Q: The target is a YdhG-like domain-containing protein from Bacillales: MTKQKPQNIDEYVSQFPLETQRTLNALLTCLSEVVPEAEKGLKWGVPAFTYRRVLFTVGAFKNHINFYPTPATINTFNKELKPFSTTKSAIQLQLNQPLPFKLIREIARHRFKDVVENDAKWM

The starting nanobody, numbered sequentially along its chain, is: QWQLVESGGGLVQAGGSLRLSCTASGFTVDFAYIGWYRQTAGNEREWVAFIFPGGDTNYADSVKGRFTISRDNAKNTVYLQMNSLKPEDTAVYYCAAANHDDIDESWGQGTPVTVSS

Computed backbone of the complex, before any changes:
């Protein structure tokens, strides 16, 4: 029997090692608390939070988890993000380190408010 | 407006290789969620491979180790390198792209691939 692709966030999370699951669940819970208005589901094979537009996504990979809050949002927080591994599109979160929850909440809240107040686009 | 144009499909013998290309206009591939899907007659499109903004990738179990998705930002093009092809890989292959602005993906027209035994 071939393994089927995940149909929801819980199935997505369950396919990873337990350490990754703990970090994913902590991040997803944090984001859910910041934007309870958002619909949660899978888009493009990963957890996505949607309110009018896709606010952000979260993806787990072999050695890290990415938080994708949009390039525009990352650029807004570029100074605060200097101590962290980032790309133009992703904040790379290490599995064996405490999550920067205060900063993650600020970024998520900013993206949400920007969409609600300004109809902000991803770039 | 976003446009995606696939190319590189064709007929190939089992065990062979093909490289599909998806050239984008109207957006930068580095900043988009881009995937390859495939479809056989009478079935829904099946996800094959995905490249995230910044370059991380995921693959369907059926193609892991045989297919590689990659991106050339200078050419604004995403590739699917398909090796060790099997008759079961016969399908029309589509690329699709999305971003945080729109919930729906933009799709190419598809490129047919036939793998003969």
């Amino acid at each position: 029997m071939t393994k089927q692709k995940p149909q929801n966030i819980d199935e997505y999370v369950s396919q990873f090692p337990l350490e990754t699951q703990r970090t994913l669940n902590a991040l997803l819970t944090c984001l859910s608390e910041v934007v309870p208005e958002a619909e949660k589901g899978l888009k493009w094979g990963v957890p996505a939070f949607t309110y009018r537009r896709v606010l952000f996504t979260v993806g787990a990979f072999k050695n890290h988890i990415n938080f994708y809050p949009t390039p525009a949002t990352i650029n807004t927080f570029n100074k605060e993000l200097k101590p962290f591994s980032t790309t133009k599109s992703a904040i790379q979160l290490q599995l064996n380190q405490p999550l920067p929850f205060k900063l993650i909440r600020e970024i998520a809240r900013h993206r949400f408010k920007d969409v609600v107040e300004n109809d902000a686009k991803w770039m | 407006q976003w446009q995606l144009v696939e190319s590189g499909g064709g007929l190939v013998q089992a065990g062979g290789s093909l490289r599909l290309s998806c050239t984008a206009s109207g957006f930068t591939v580095d900043f988009a969620y881009i995937g390859w899907y495939r479809q056989t007659a009478g079935n829904e499109r099946e996800w094959v491979a995905f490249i995230f903004p910044g370059g991380d990738t995921n693959y369907a179990d059926s193609v892991k180790g045989r297919f590689t998705i990659s991106r050339d930002n200078a050419k604004n093009t995403v590739y699917l390198q398909m090796n060790s092809l099997k008759p079961e890989d016969t399908a029309v292959y589509y690329c699709a792209a999305a971003n945080h602005d729109d919930i729906d993906e933009s799709w190419g027209q598809g490129t047919p691939v036939t793998v003969s035994s």

A: All structures and effects on binding discussed here are computed, not measured.

Q: The first trial is Y33→V/F52→H in the binder. What happens?

A: Y33 in CDR1 rests against target W44 and hydrogen bonds to target T57, while F52 in CDR2 contacts the target's V46, F61 and Y68. The pair of edits is predicted to weaken binding greatly, so the starting design remains the reference, the best so far. No reliable pose emerges. Losing two large aromatic rings probably costs hydrophobic contact, though their shares cannot be separated.

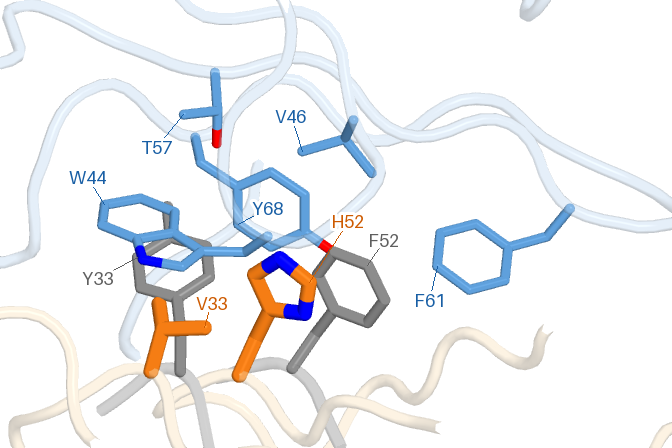
Binder edits Y33→V/F52→H, with old side chains in gray, new ones in orange, and target W44, V46, T57, F61 and Y68 in blue. Dashes in these pictures mark polar contacts in a single prediction; the text follows the consensus of the predictions, so the two can differ.

Q: What about F52→I/H100→D?

A: F52 covers that same hydrophobic patch. H100 in CDR3 lies against target V54, F56, T70 and W122, pairs its backbone with that of V54, and hydrogen bonds to the backbone of target Y68. This variant is predicted to bind far more weakly. Its placement is uncertain, but a charged aspartate may suit that largely nonpolar pocket poorly, and isoleucine lacks phenylalanine's flat face.

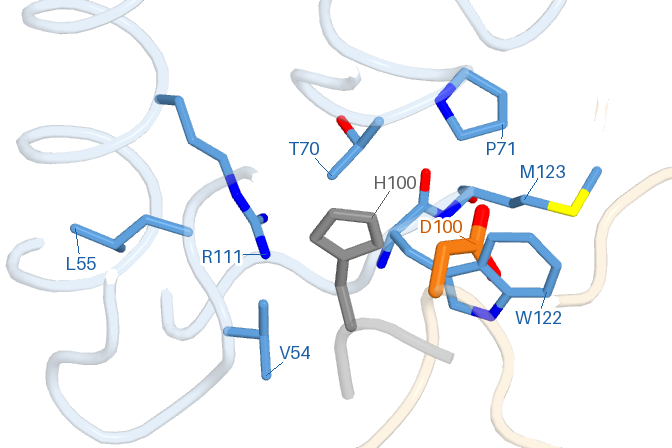
Binder edit H100→D, with the variant laid onto the earlier pose, among target V54, L55, T70, P71, R111, W122 and M123.

Q: How does A98→G fare?

A: A98 in CDR3 sits against target W44. Removing its methyl group is predicted to strengthen binding, and this variant becomes the reference. G98 only grazes W44, but binder E105 gains a hydrogen bond to that tryptophan, the backbone of binder I103 bonds to target K43, and binder Y33 now packs against target T57. The extra room or flexibility probably lets neighboring residues settle onto the target.

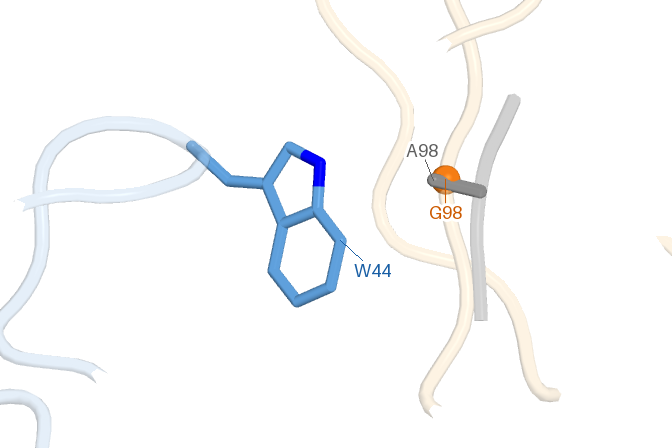
Binder edit A98→G beside target W44.

Q: And T57→S/G98→K?

A: The binder's T57, in CDR2, lightly brushes target F61, as G98 does target W44. The modelled interface deteriorates sharply, leaving no dependable pose. Lysine may crowd W44, which would fit the preference for glycine over alanine, but the serine could also contribute.

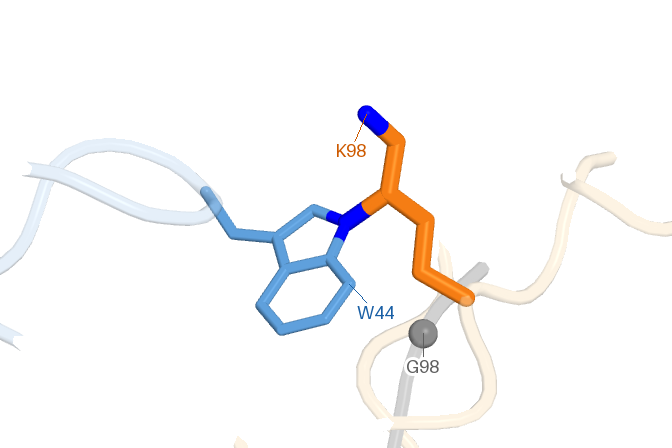
Binder edit G98→K beside target W44.

Q: What does N99→T/H100→D do?

A: In CDR3, N99 leans on target W122, and H100 occupies the pocket by target V54, T70 and W122. These edits are predicted to impair binding severely. The pose shifts, and both new residues make only glancing contacts. Binder D30 gains a salt bridge to target K88 and binder Y33 reaches W122, but binder F31 loses target W122 and M123, and binder N58 loses target F61. This stretch of CDR3 seems to hold the nanobody in position.

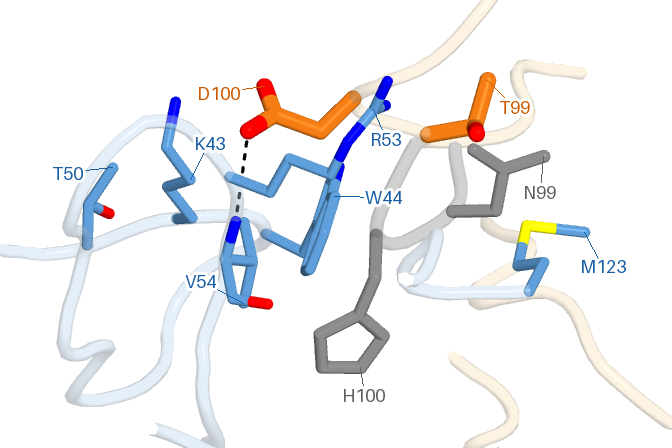
Binder edits N99→T/H100→D, with the old binder laid onto the new pose, near target K43, W44, T50, R53, V54 and M123.

Q: What comes of Y33→F/T57→P?

A: Binder Y33 contacts target W44 and hydrogen bonds to the target's T57, while the binder's own T57 skims target F61. Much weaker binding is predicted, with no trustworthy pose. Phenylalanine lacks tyrosine's hydrogen-bonding hydroxyl, and proline may distort the CDR2 backbone. Either could be responsible.

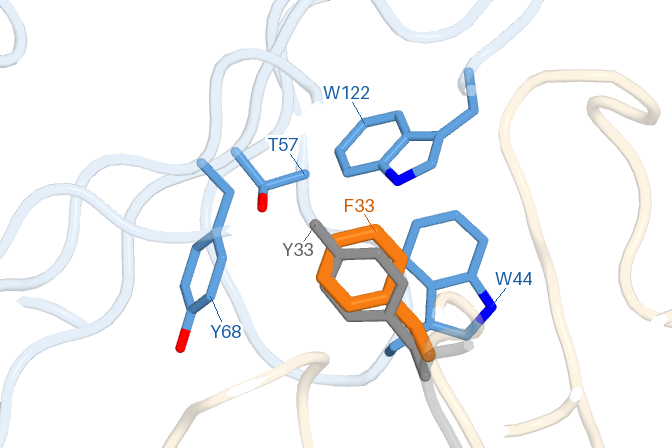
Binder edit Y33→F among target W44, T57, Y68 and W122.

Q: How about F50→L/F52→L?

A: In CDR2, F50 touches target W44, and F52 spans target V46, F61 and Y68. The two leucines are predicted to weaken binding substantially. L50 still reaches W44, and L52 keeps F61 and Y68 but loses V46. Binder D56 also loses its hydrogen bond to target H64, and binder D101 its salt bridge to target R53. Poorer coverage of the hydrophobic patch is a plausible cause, although neither edit is tested alone.

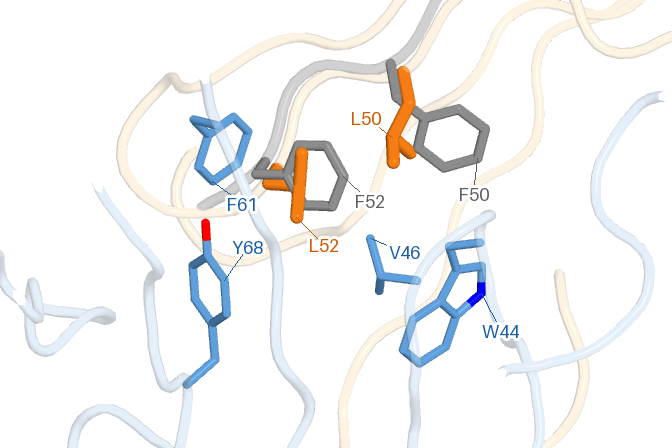
Binder edits F50→L/F52→L with target W44, V46, F61 and Y68.

Q: What is the effect of N58→Y?

A: N58 in CDR2 rests on target F61. Predicted binding is essentially unchanged, so the reference keeps asparagine. The tyrosine contacts target Y12, V46 and F61 and hydrogen bonds to Y12 and the backbone of target A60, while the salt bridge from binder D101 to target R53 disappears. The gains and loss may offset each other; a wider footprint need not be a better one.

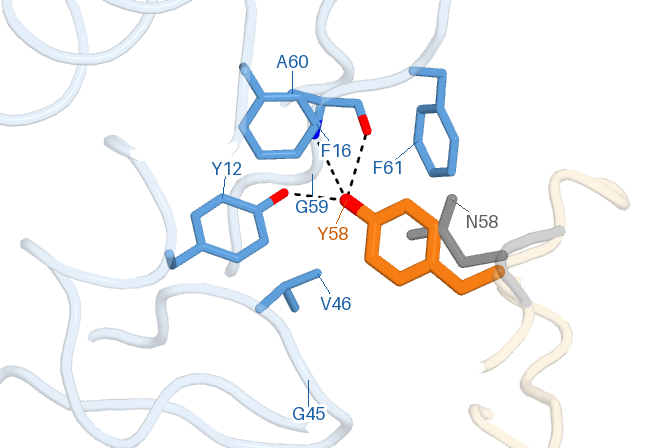
Binder edit N58→Y with nearby target residues including Y12, V46, A60 and F61.

Q: And E105→P?

A: E105 in CDR3 lies against target W44 and hydrogen bonds to it. The variant is predicted to bind about as tightly as the reference and is not carried forward. Proline makes no lasting contact with the target, which suggests that the glutamate's contacts are dispensable.

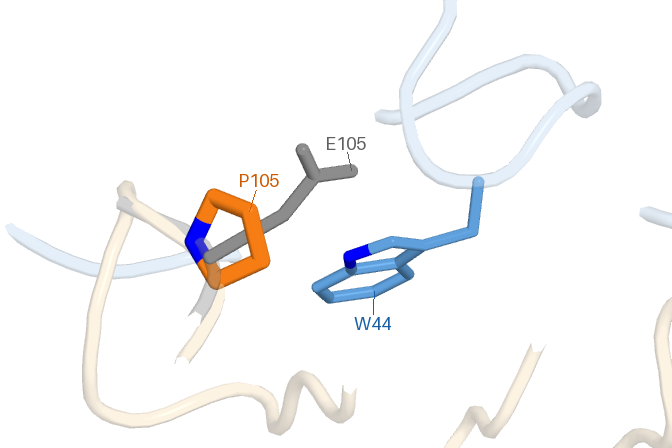
Binder edit E105→P beside target W44.

Q: What happens with F52→Y/D56→V?

A: F52 sits on the hydrophobic patch, and its CDR2 neighbor D56 touches target F61 and hydrogen bonds to target H64 and N66. The modelled interface deteriorates greatly, and the binder cannot be placed with confidence. Valine cannot make aspartate's side-chain hydrogen bonds, and the added hydroxyl at 52 may fit poorly, so both are possible causes.

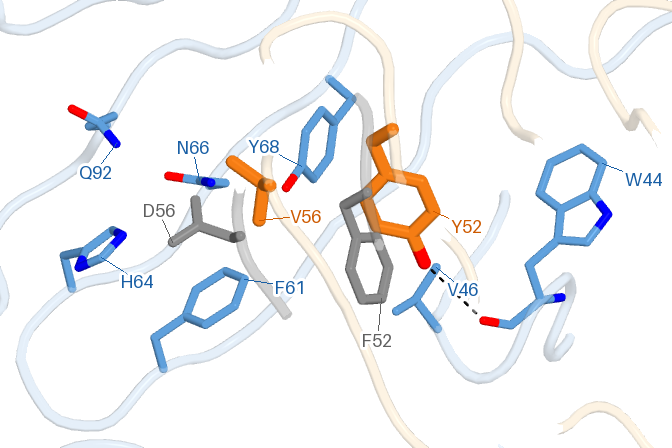
Binder edits F52→Y/D56→V among target W44, V46, F61, H64, N66, Y68 and Q92.

Q: How does F50→N compare?

A: Binder F50 has its ring against target W44. The edit leaves predicted binding about level, and the reference retains F50. Asparagine hydrogen bonds to the backbone of W44, while binder E105 loses its bond to that residue and binder Y33 and I103 stop packing against target T57 and T50, respectively. The new polar contact may compensate, so a ring does not appear essential here.

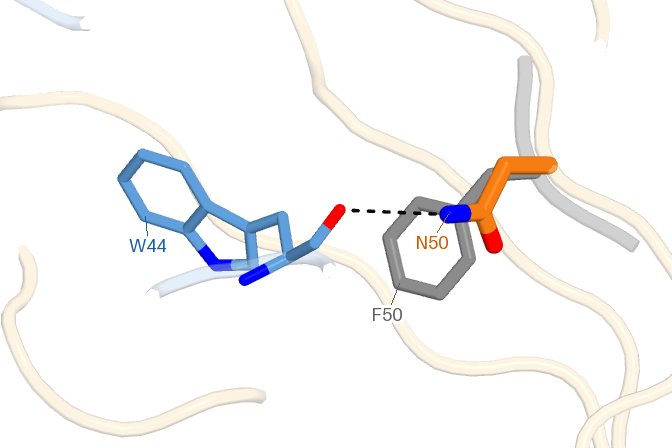
Binder edit F50→N beside target W44.

Q: What about Y33→K?

A: Binder Y33 packs against target W44 and T57 and hydrogen bonds to the latter. This single edit is predicted to impair binding severely. There is no reliable pose to inspect, but a flexible, charged lysine is probably a poor substitute for a ring that provides both packing and a positioned hydroxyl.

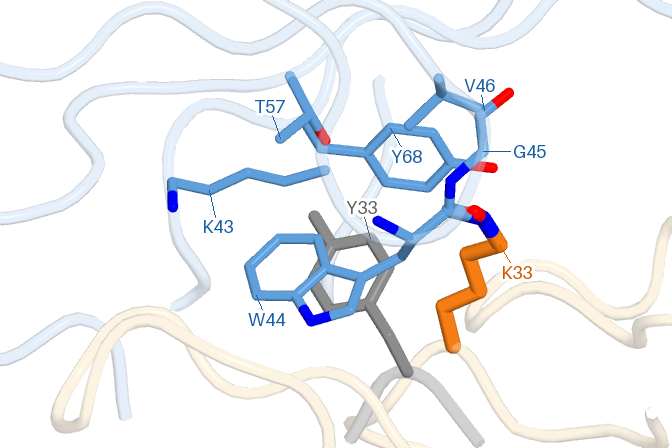
Binder edit Y33→K among target K43, W44, G45, V46, T57 and Y68.

Q: And H100→S?

A: Binder H100 nestles among target V54, T70 and W122, bonding to the target backbone at V54 and Y68. With serine, the nanobody is predicted to bind much more weakly. S100 merely brushes target W44. Binder F31 and Y33 lose packing against target W122 and T57, respectively, and the backbone of binder D101 lets go of target R53. Serine is probably too small to fill the pocket and brace the surrounding contacts.

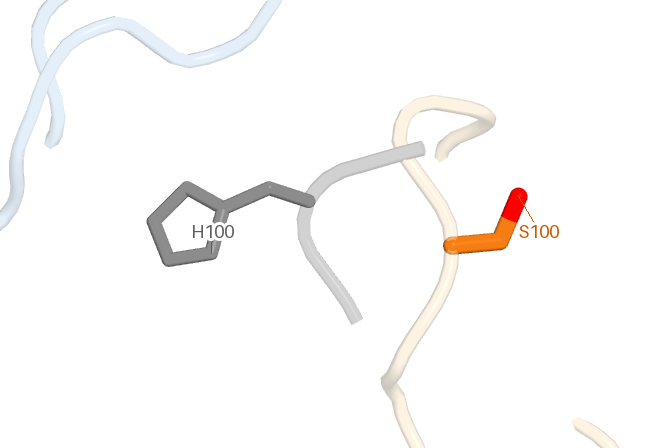
Binder edit H100→S, with the old binder laid onto the new pose and no target residue close enough to be drawn.

Q: What does D101→M do?

A: D101 in CDR3 meets target R53 through a salt bridge and a backbone hydrogen bond, lies against target K121 and W122, and hydrogen bonds to both the backbone and side chain of W122. Methionine is predicted to weaken binding greatly, and no convincing pose remains. The hydrogen bonds may matter more than the salt bridge, since the N58→Y variant loses that bridge with no net penalty.

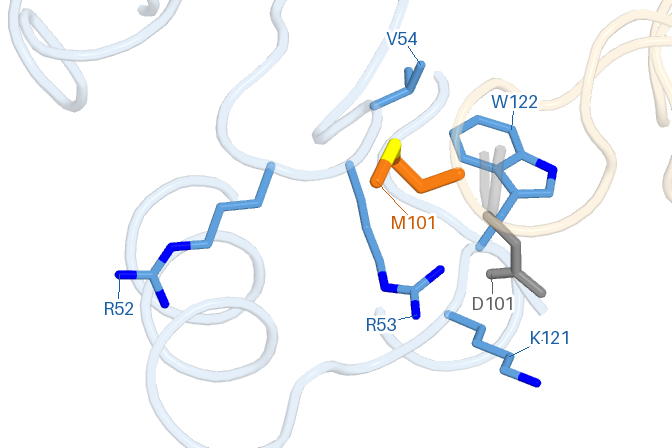
Binder edit D101→M among target R52, R53, V54, K121 and W122.

Q: How does T28→Q/D102→V fare?

A: T28 in CDR1 has no persistent target contact, and D102 in CDR3 only skims target W44 and V54. The modelled interface improves, and both edits enter the reference. Q28 still makes no steady contact, and V102 just grazes target K43 and V54. Elsewhere, binder F31 trades packing against target W122 for a backbone hydrogen bond to it, binder Y33 shifts packing from target T57 to W122, and the binder's framework W47 meets target K5. Binder H100 loses its bond to the backbone of target Y68. The edited residues' own contacts do not explain the gain, and neither can be credited alone.

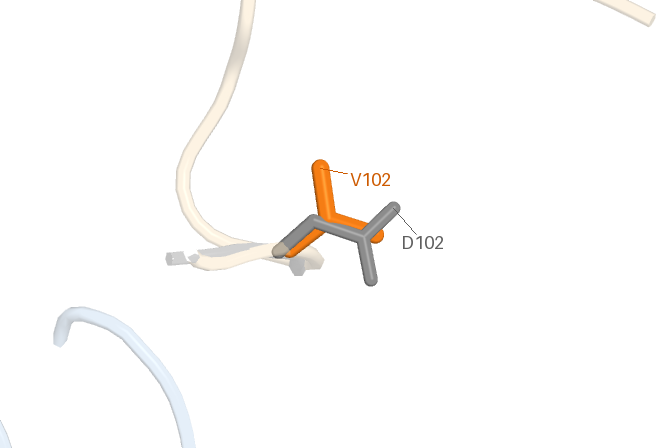
Binder edit D102→V, with no target residue close enough to be drawn.

Q: What comes of P53→N?

A: P53 in CDR2 touches target Y68, S89 and W122 in this reference. The edit is predicted to impair binding heavily. Asparagine keeps contact with W122 and hydrogen bonds to S89, and binder W47 gains target G45. However, binder F31 loses its contact with target K88 and its bond to W122, and binder Y33 also loses W122. Proline's rigid ring may shape CDR2 in a way that supports CDR1.

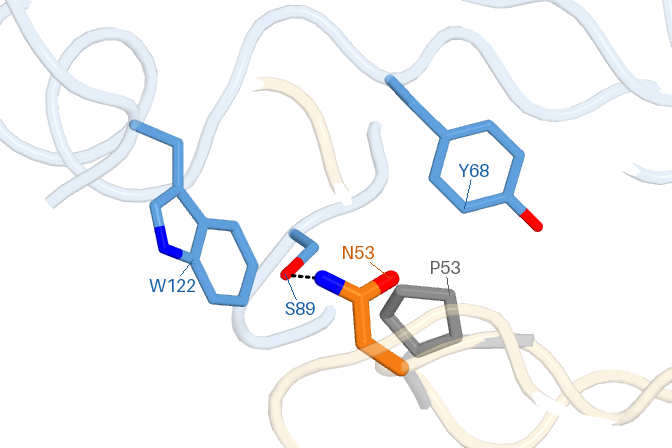
Binder edit P53→N with target Y68, S89 and W122.

Q: What about F31→D?

A: F31 in CDR1 lies against target K88 and M123, with its backbone bonded to target W122. Aspartate is predicted to improve binding and joins the reference. It forms a salt bridge with K88 and both touches and hydrogen bonds to W122, although binder H100 loses a side-chain bond to the backbone of target V54. A negative charge probably complements the lysine better than a nonpolar ring does.

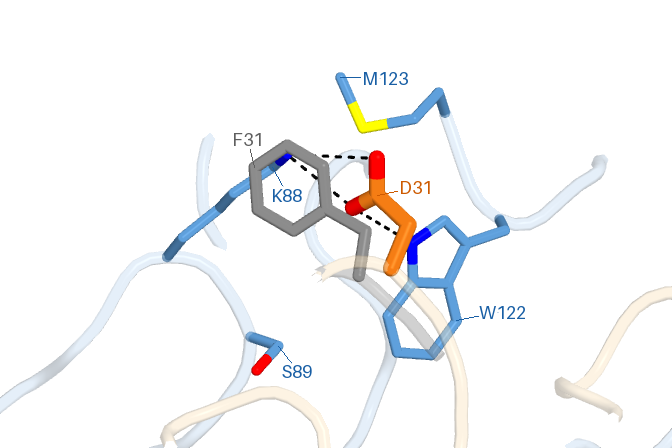
Binder edit F31→D with target K88, S89, W122 and M123.

Q: Which design is best overall?

A: The one carrying T28→Q/F31→D/A98→G/D102→V. It has a confidently modelled interface and is predicted to bind far more tightly than the starting design. Its sequence is: QWQLVESGGGLVQAGGSLRLSCTASGFQVDDAYIGWYRQTAGNEREWVAFIFPGGDTNYADSVKGRFTISRDNAKNTVYLQMNSLKPEDTAVYYCAAGNHDVIDESWGQGTPVTVSS

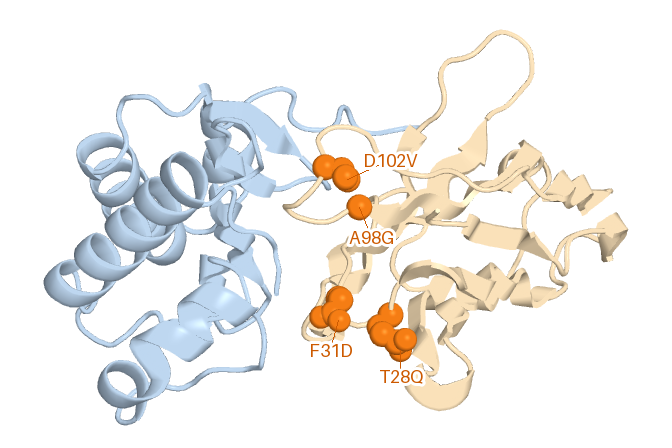
The whole final complex, with the target in pale blue, the binder in pale orange, and side chains that differ from the start as orange spheres.

Q: So what does this target want from a binder?

A: The predictions favor a binder that engages target W44, W122 and the patch formed by V46, F61 and Y68. Single edits give the clearest support to binder Y33 for packing and hydrogen bonding, H100 for filling the pocket by target V54, D101 for polar contacts around target R53 and W122, and a compact, rigid P53. They also favor glycine at binder position 98, beside target W44, and aspartate at 31, facing target K88. Binder F52, D56 and N99 look worth keeping, as does Q28 with V102, but that evidence comes only from paired edits.

Binder positions 50, 58 and 105 tolerate asparagine, tyrosine and proline, respectively, without predicted gain. The predictions argue against lysine at 33, serine at 100, methionine at 101 and asparagine at 53, and, less directly, against bulk at 98, an acid at 100 or replacing phenylalanine at 52.